Engineer: The target is a DUF1828 domain-containing protein from the Terrabacteria group, possibly just one domain of it, and the binder is a nanobody.

Target: MLDLYEAVKNCKLGAFLRTFENRIIITTLIFFKNYDESVALYIEPTDEENTYIISDCHSVTDYWETMYINPDDFKEQISKIGISFEDRCFNSKIYATNEQDLHSSIWRFIEKLFLLANIELLK

Starting nanobody: QVQLQESGGGLVQAGGSLRLSCAASGYTVSDARNGWYRQAPGKEREFVAAINWAGSTNYADSVKGRFTISRDNAKNTVYLQMNSLKPEDTAVYYCAAKLLRGSGYRYWGQGTQVTVSS

Structure prediction before any mutation:
């Protein structure tokens, strides 16, 4: 079984890792354009083996709100990115049996967040 | 149980200053993105300012240079210093929080009225 905390730590995404219950919270060093707040993430195991939930901790919706981007104007573009949305957070289910697969999945999730942050450019 | 209580609203003349306070309980303000929002009659609630867990701040363009958000971790309180107030700043001001460890749910205070007379 993957040691989730150590695997996430070794991804070297950010300034701080914290734990809360089974959730690992990541304060990254990643920033959206013209925005002074870093992206936050969390990752947690599920009841399915080698399966995790990753979330943006409302980073995209905070960004949209601050930059006056109305997601209702971009519903089709958002849906094409293929990412789940619930309670103002974007999230994805990840399957990973080793550290390398976990890191790749985390970076693919971050790429989707950048697409969402730049949604106005995706015509 | 998360609770947010605003205070410091009132009537002030244009050009004046007010300081709003938001006393927080049920969470630590340094573990959240804390913000101020406002709603004028007949308008949608709008973002004013935020301070996140790392101490980084963001402001709406309409208040930059005039308003300052800050926090006092020892008192678990968030502040909005409002200077050079204009009649357009008249609104109900709400404190809000999104917890770093939460699901993205935004907690709201009850609001405090700020009225800026000409």
């Amino acid at each position: 079984m993957l040691d989730l905390y150590e695997a996430v730590k070794n991804c070297k995404l950010g300034a701080f890792l914290r734990t809360f219950e089974n959730r690992i919270i990541i304060t990254t060093l990643i920033f959206f354009k013209n925005y002074d707040e870093s992206v936050a993430l969390y990752i947690e195991p599920t009841d399915e083996e080698n399966t995790y939930i990753i979330s943006d901790c409302h980073s995209v919706t905070d960004y949209w709100e601050t930059m006056y981007i109305n997601p209702d104007d971009f519903k089709e573009q958002i849906s094409k990115i293929g990412i789940s949305f619930e309670d103002r957070c974007f999230n994805s289910k990840i399957y990973a049996t080793n550290e390398q697969d976990l890191h790749s999945s985390i970076w693919r999730f971050i790429e989707k967040l950048f697409l969402l942050a730049n949604i106005e450019l995706l015509k | 149980q998360v609770q947010l209580q605003e205070s410091g609203g009132g009537l002030v003349q244009a050009g004046g200053s007010l300081r709003l306070s938001c006393a927080a309980s049920g969470y630590t303000v340094s573990d959240a993105r804390n913000g101020w929002y406002r709603q004028a009659p007949g308008k949608e609630r709008e973002f004013v300012a935020a301070i996140n867990w790392a101490g980084s701040t963001n402001y709406a363009d309409s208040v930059k240079g005039r308003f300052t958000i800050s926090r006092d971790n020892a008192k678990n309180t968030v502040y909005l210093q409002m200077n050079s107030l204009k009649p357009e700043d008249t609104a109900v001001y709400y404190c809000a929080a999104k917890l770093l460890r939460g699901s993205g749910y935004r907690y709201w205070g009850q609001g405090t009225q700020v009225t800026v007379s000409s």

What is the site like?

Analyst: It spans strands, loops and a stretch of helix, mixing charged and hydrophobic side chains. All structures and binding outcomes here are computed, not measured. Numbering is sequential along each chain, not an antibody scheme. Changes are always in the nanobody, and each candidate faces the incumbent, the best design so far.

Engineer: The starting design has no reliable pose, so Lys98 in CDR3 has no known partners. Does K98F make it stick better?

Analyst: Yes, predicted binding improves, making this the incumbent. Phe98 packs against target His58 and Arg88, which probably suit an aromatic ring better than a positive charge.

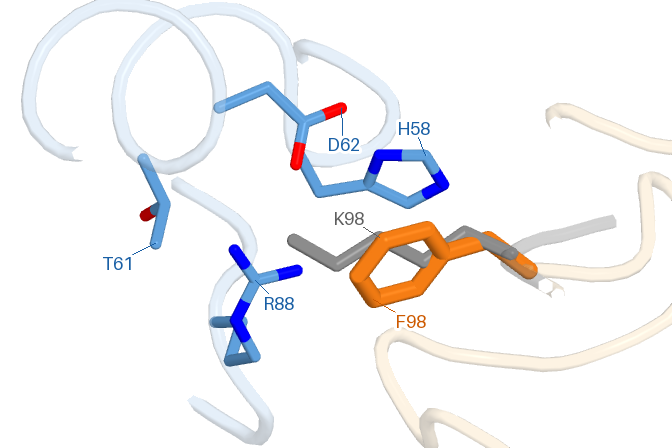
K98F near His58 and Arg88, with the old side chain gray, the new one orange and target residues blue. These views use one predicted model apiece and draw its polar contacts as dashes; the discussion ignores those that don't recur across predictions.

Engineer: In CDR3, Arg101 rests on target Phe20, while Arg106 pairs with target Glu65 but lies near Arg88. What happens with R101G and R106E?

Analyst: Binding likely goes up, and both are kept. Gly101 only grazes Phe20 and Arg23, Glu106 forms a salt bridge with Arg88, and binder Arg33 and Leu99 gain hydrogen bonds. Less charge repulsion may help, though neither change is isolated.

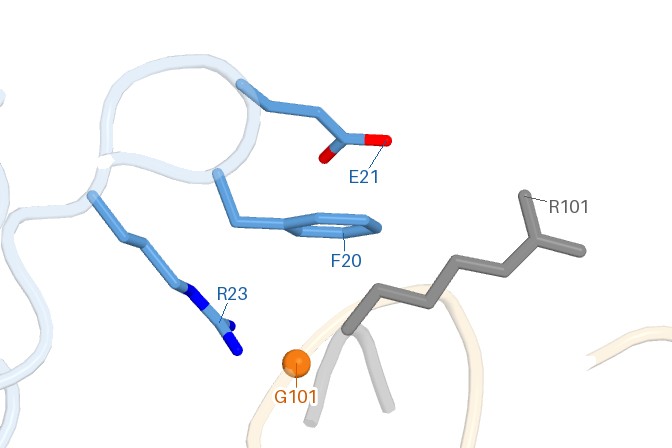
R101G beside target Phe20, Glu21 and Arg23.

Engineer: Gly101 and Gly102 both brush target Phe20. Assume G101K and G102L are introduced. Does binding drop?

Analyst: Yes, it's predicted to drop sharply, leaving no reliable pose. Crowding or a lysine near target Arg23 could be responsible.

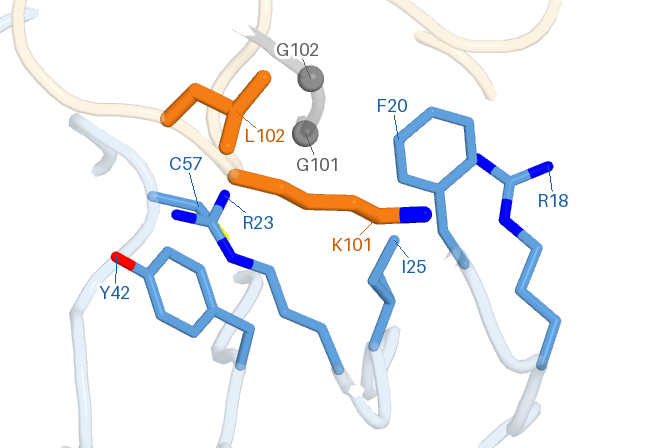
G101K and G102L laid onto the earlier pose, near target Phe20 and Arg23.

Engineer: CDR3's Tyr105 hydrogen-bonds to target Arg23 and Tyr42 and packs against His58, Asp87 and Cys89. Glu106 pairs with Arg88. Is Y105I with E106R an improvement?

Analyst: No, a predicted regression. Ile105 finds no lasting contact, and Arg106 returns to Glu65, close to Arg88. Losing tyrosine's reach and hydroxyl may matter, but the effects are entangled.

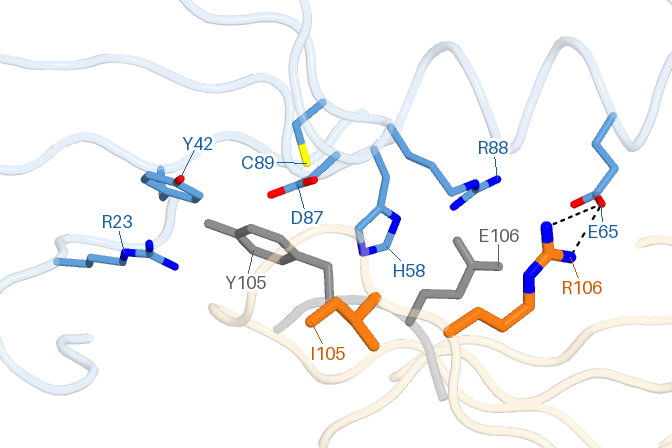
Y105I and E106R among target Arg23, Tyr42, Glu65 and Arg88.

Engineer: Gly102 hardly reaches target Phe20. Does G102Y tighten binding?

Analyst: No, the prediction is much worse. Tyr102 packs against Phe20, but binder Tyr105 loses its hydrogen bonds and its Cys89 contact. The bulky ring probably disturbs the loop.

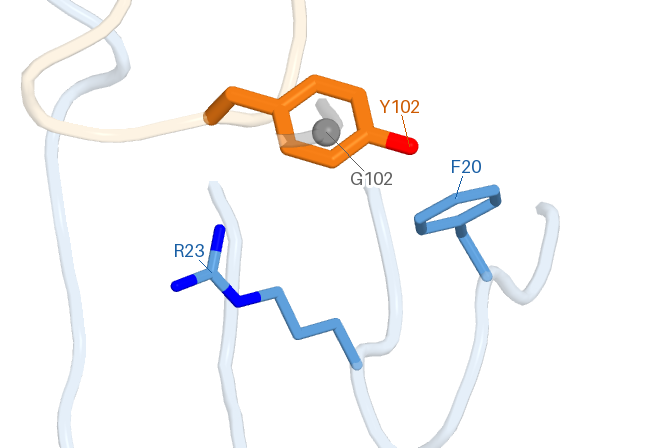
G102Y near target Phe20 and Arg23, with the old binder laid onto the new pose.

Engineer: Leu100 in CDR3 sits against target Ile25 and Cys57. What happens with L100E?

Analyst: Binding likely falls steeply, and no dependable pose emerges. A carboxylate presumably fits this hydrophobic patch poorly.

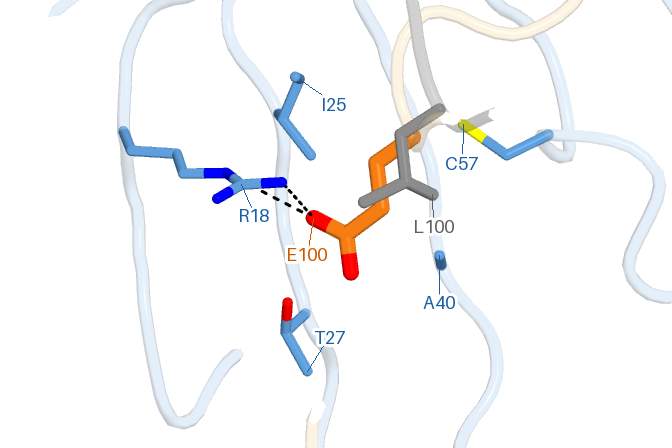
L100E near target Ile25, Thr27 and Cys57.

Engineer: Ala54 in CDR2 has no lasting target contact. Assuming A54D, does binding drop?

Analyst: Yes, it's predicted to drop heavily, with no settled pose. The contacts don't explain it, though CDR2 does face an acidic target loop.

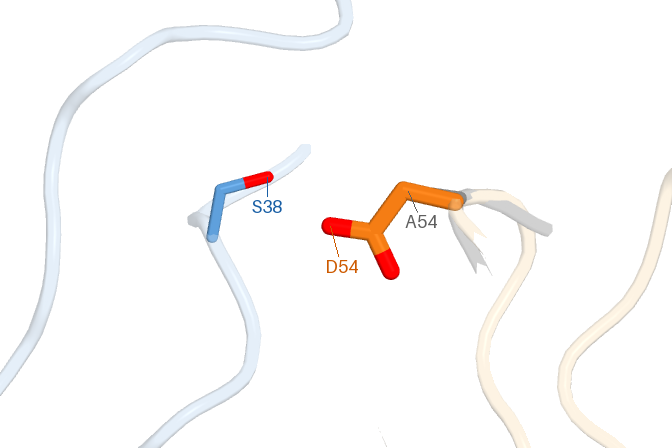
A54D laid onto the earlier pose, near target Ser38.

Engineer: Gly101 skims target Phe20 and Arg23, and Glu106 pairs with Arg88. Does G101P with E106R represent an improvement?

Analyst: No, predicted binding is neither better nor worse, so the incumbent stays. The pose shifts: Pro101 packs against Phe20 and Ile25, its backbone bonds to Arg23, and Arg106 pairs with Glu65. Binder Arg33 and Leu99 lose hydrogen bonds, so gains and losses may cancel.

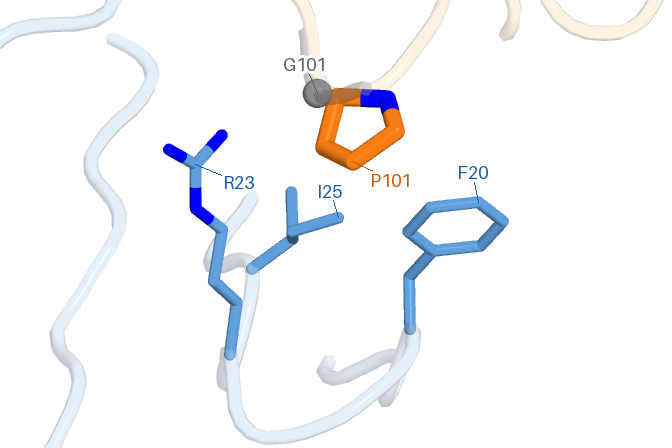
G101P beside target Phe20, Arg23 and Ile25.

Engineer: Asp31 in CDR1 forms a salt bridge with target Arg18. Does D31Q make the nanobody stick better?

Analyst: No, modelled binding is far worse, and the pose becomes uncertain. Neutral glutamine cannot form that salt bridge, which seems to be an anchor.

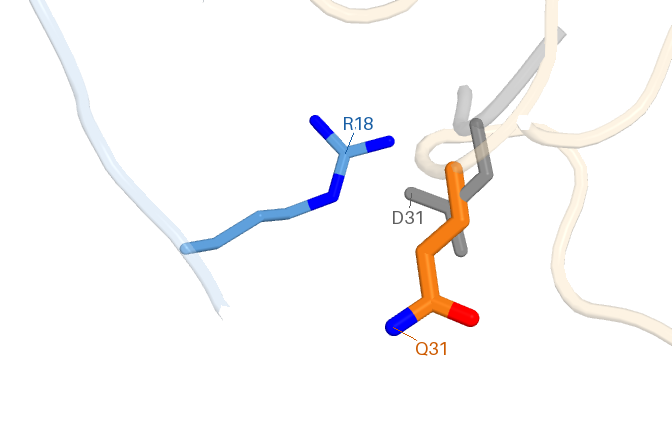
D31Q beside target Arg18.

Engineer: Phe98 packs against target His58 and Arg88, with a backbone bond to His58. Tyr105 bonds to Arg23 and Tyr42. What happens with F98I and Y105F?

Analyst: Binding likely goes far down, without a credible pose. One change removes a ring and the other a hydroxyl, and either loss could be responsible.

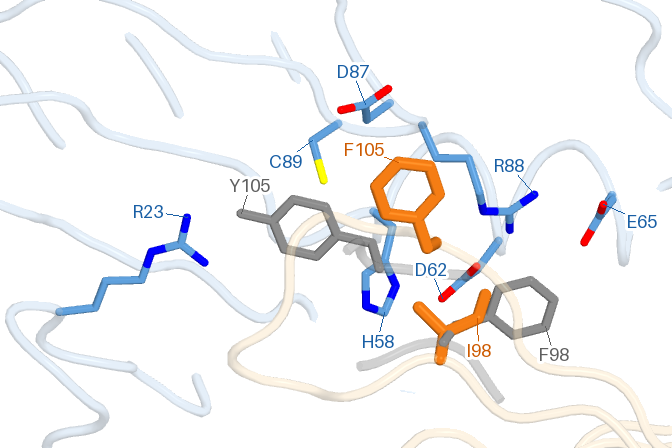
F98I and Y105F near target Arg23, His58 and Arg88.

Engineer: Ser56 in CDR2 touches target Glu37, while Ser103 in CDR3 has no steady partner. With S56T and S103D, does binding drop?

Analyst: No, it's predicted to rise, giving a new incumbent. Thr56 packs against both Asp36 and Glu37, and binder Asn58 gains a hydrogen bond to Asp36. That may outweigh Asp103 lying near target Glu21 and Glu106 losing its salt bridge, but neither change can claim the credit alone.

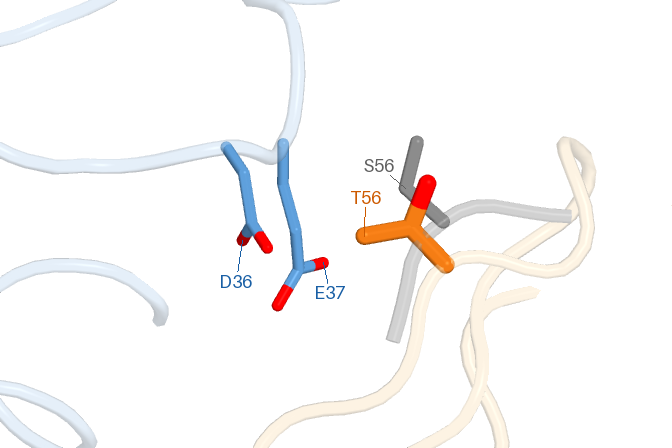
S56T against target Asp36 and Glu37.

Engineer: Gly102 now grazes target Phe20 and Arg23. Is G102S an improvement?

Analyst: Yes, a predicted improvement, and it carries forward. Ser102 only brushes Arg23, Tyr42 and Cys89. However, binder Trp53 gains packing on target His58, Leu100 reaches Thr27, and Gly101's backbone bonds to Arg23, although Tyr105 loses its hydrogen bonds. Serine may reshape the loop without tyrosine's bulk.

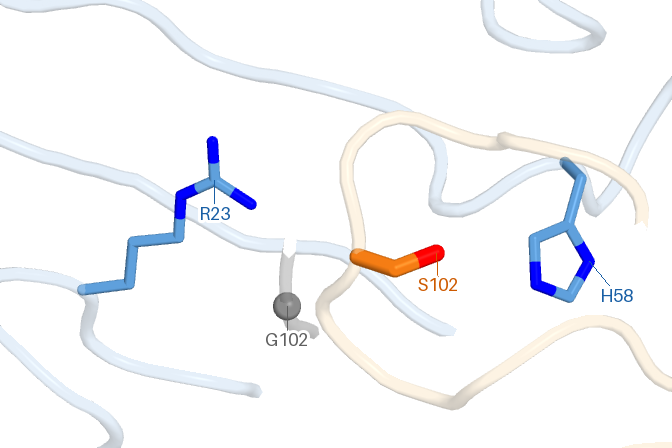
G102S near target Arg23 and His58, with the old binder laid onto the new pose.

Engineer: In this incumbent, Gly101 has that backbone bond, and Asp103 pairs with target Arg23 and hydrogen-bonds to Tyr42. Do G101S and D103E strengthen binding?

Analyst: No, predicted binding worsens. Ser101 keeps the backbone bond and touches Phe20. Glu103 keeps the salt bridge but loses Tyr42 and approaches target Glu44. The longer acid may overreach, though serine could contribute too.

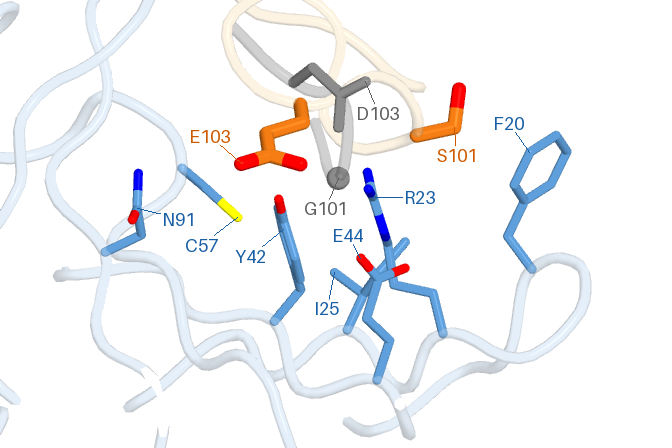
G101S and D103E near target Phe20, Arg23, Tyr42 and Glu44.

Engineer: Arg33 in CDR1 forms salt bridges with target Glu37 and Asp62 and a hydrogen bond with Thr66, close to Arg88. What happens with R33S?

Analyst: Binding likely plunges, and no trustworthy pose remains. Serine is presumably too short, and lacks the charge, to link those acids.

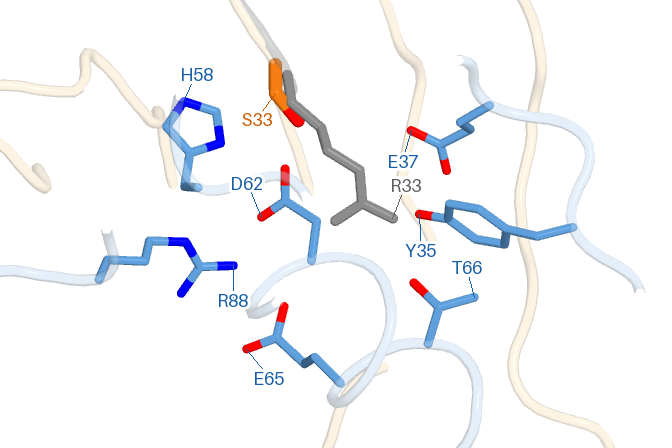
R33S laid onto the earlier pose, near target Glu37, Asp62 and Thr66.

Engineer: Phe98 still lies against target His58 and Arg88. Assume the reversion F98K. Does binding drop?

Analyst: Yes, it's predicted to drop a long way. Lys98 touches His58 and gains a salt bridge with Asp62, but the Arg88 packing goes, along with hydrogen bonds from binder Asn58 and Leu99. The new charge pair apparently cannot replace the ring.

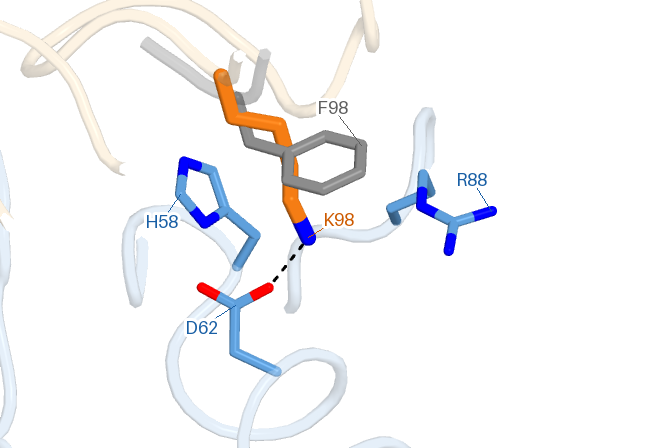
F98K near target His58, Asp62 and Arg88.

Engineer: The binder's Asn58, in CDR2, hydrogen-bonds to target Asp36 and Glu37 and touches Thr66. Does N58Y represent an improvement?

Analyst: No, a large predicted regression, with no convincing pose. Tyrosine is probably too big to reproduce the amide's bonds.

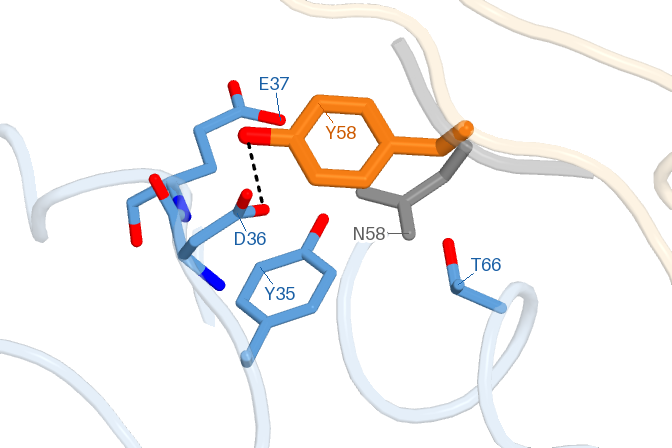
N58Y near target Asp36, Glu37 and Thr66.

Engineer: Which design comes out best overall?

Analyst: The one carrying S56T, K98F, R101G, G102S, S103D and R106E. It has a confidently modelled interface and is predicted to bind far better than the start.

Final nanobody: QVQLQESGGGLVQAGGSLRLSCAASGYTVSDARNGWYRQAPGKEREFVAAINWAGTTNYADSVKGRFTISRDNAKNTVYLQMNSLKPEDTAVYYCAAFLLGSDGYEYWGQGTQVTVSS

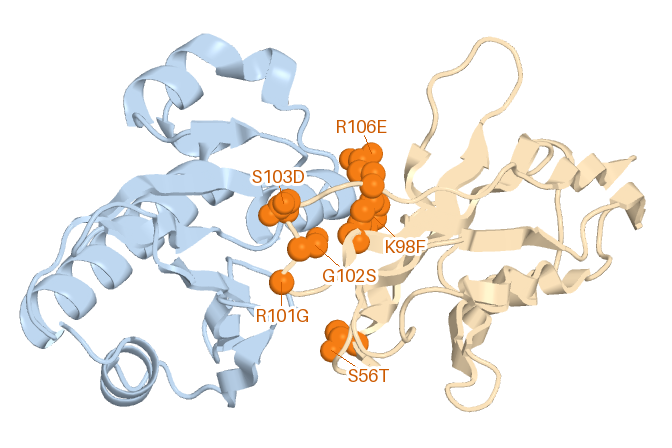
The whole final complex, with the target pale blue, the binder pale orange and changed side chains as orange spheres.

Engineer: So what does this target want from a binder?

Analyst: The predictions favor aromatic Phe98 against target His58 and Arg88, and hydrophobic Leu100 on Ile25 and Thr27. They favor matched charges: binder Asp31 facing target Arg18, and binder Arg33 reaching Glu37 and Asp62. Along the target's Asp36 and Glu37, they prefer compact, polar Asn58, with a small residue at 102 shaping CDR3.

Thr56, Gly101, Asp103 facing Arg23 and Glu106 facing Arg88 also belong to the favored design, but their separate value is uncertain because they arrive in pairs. The predictions argue against bulky rings at binder positions 58 and 102, acids at 54 and 100, lysine at 98, and removing the charge at 31 or 33.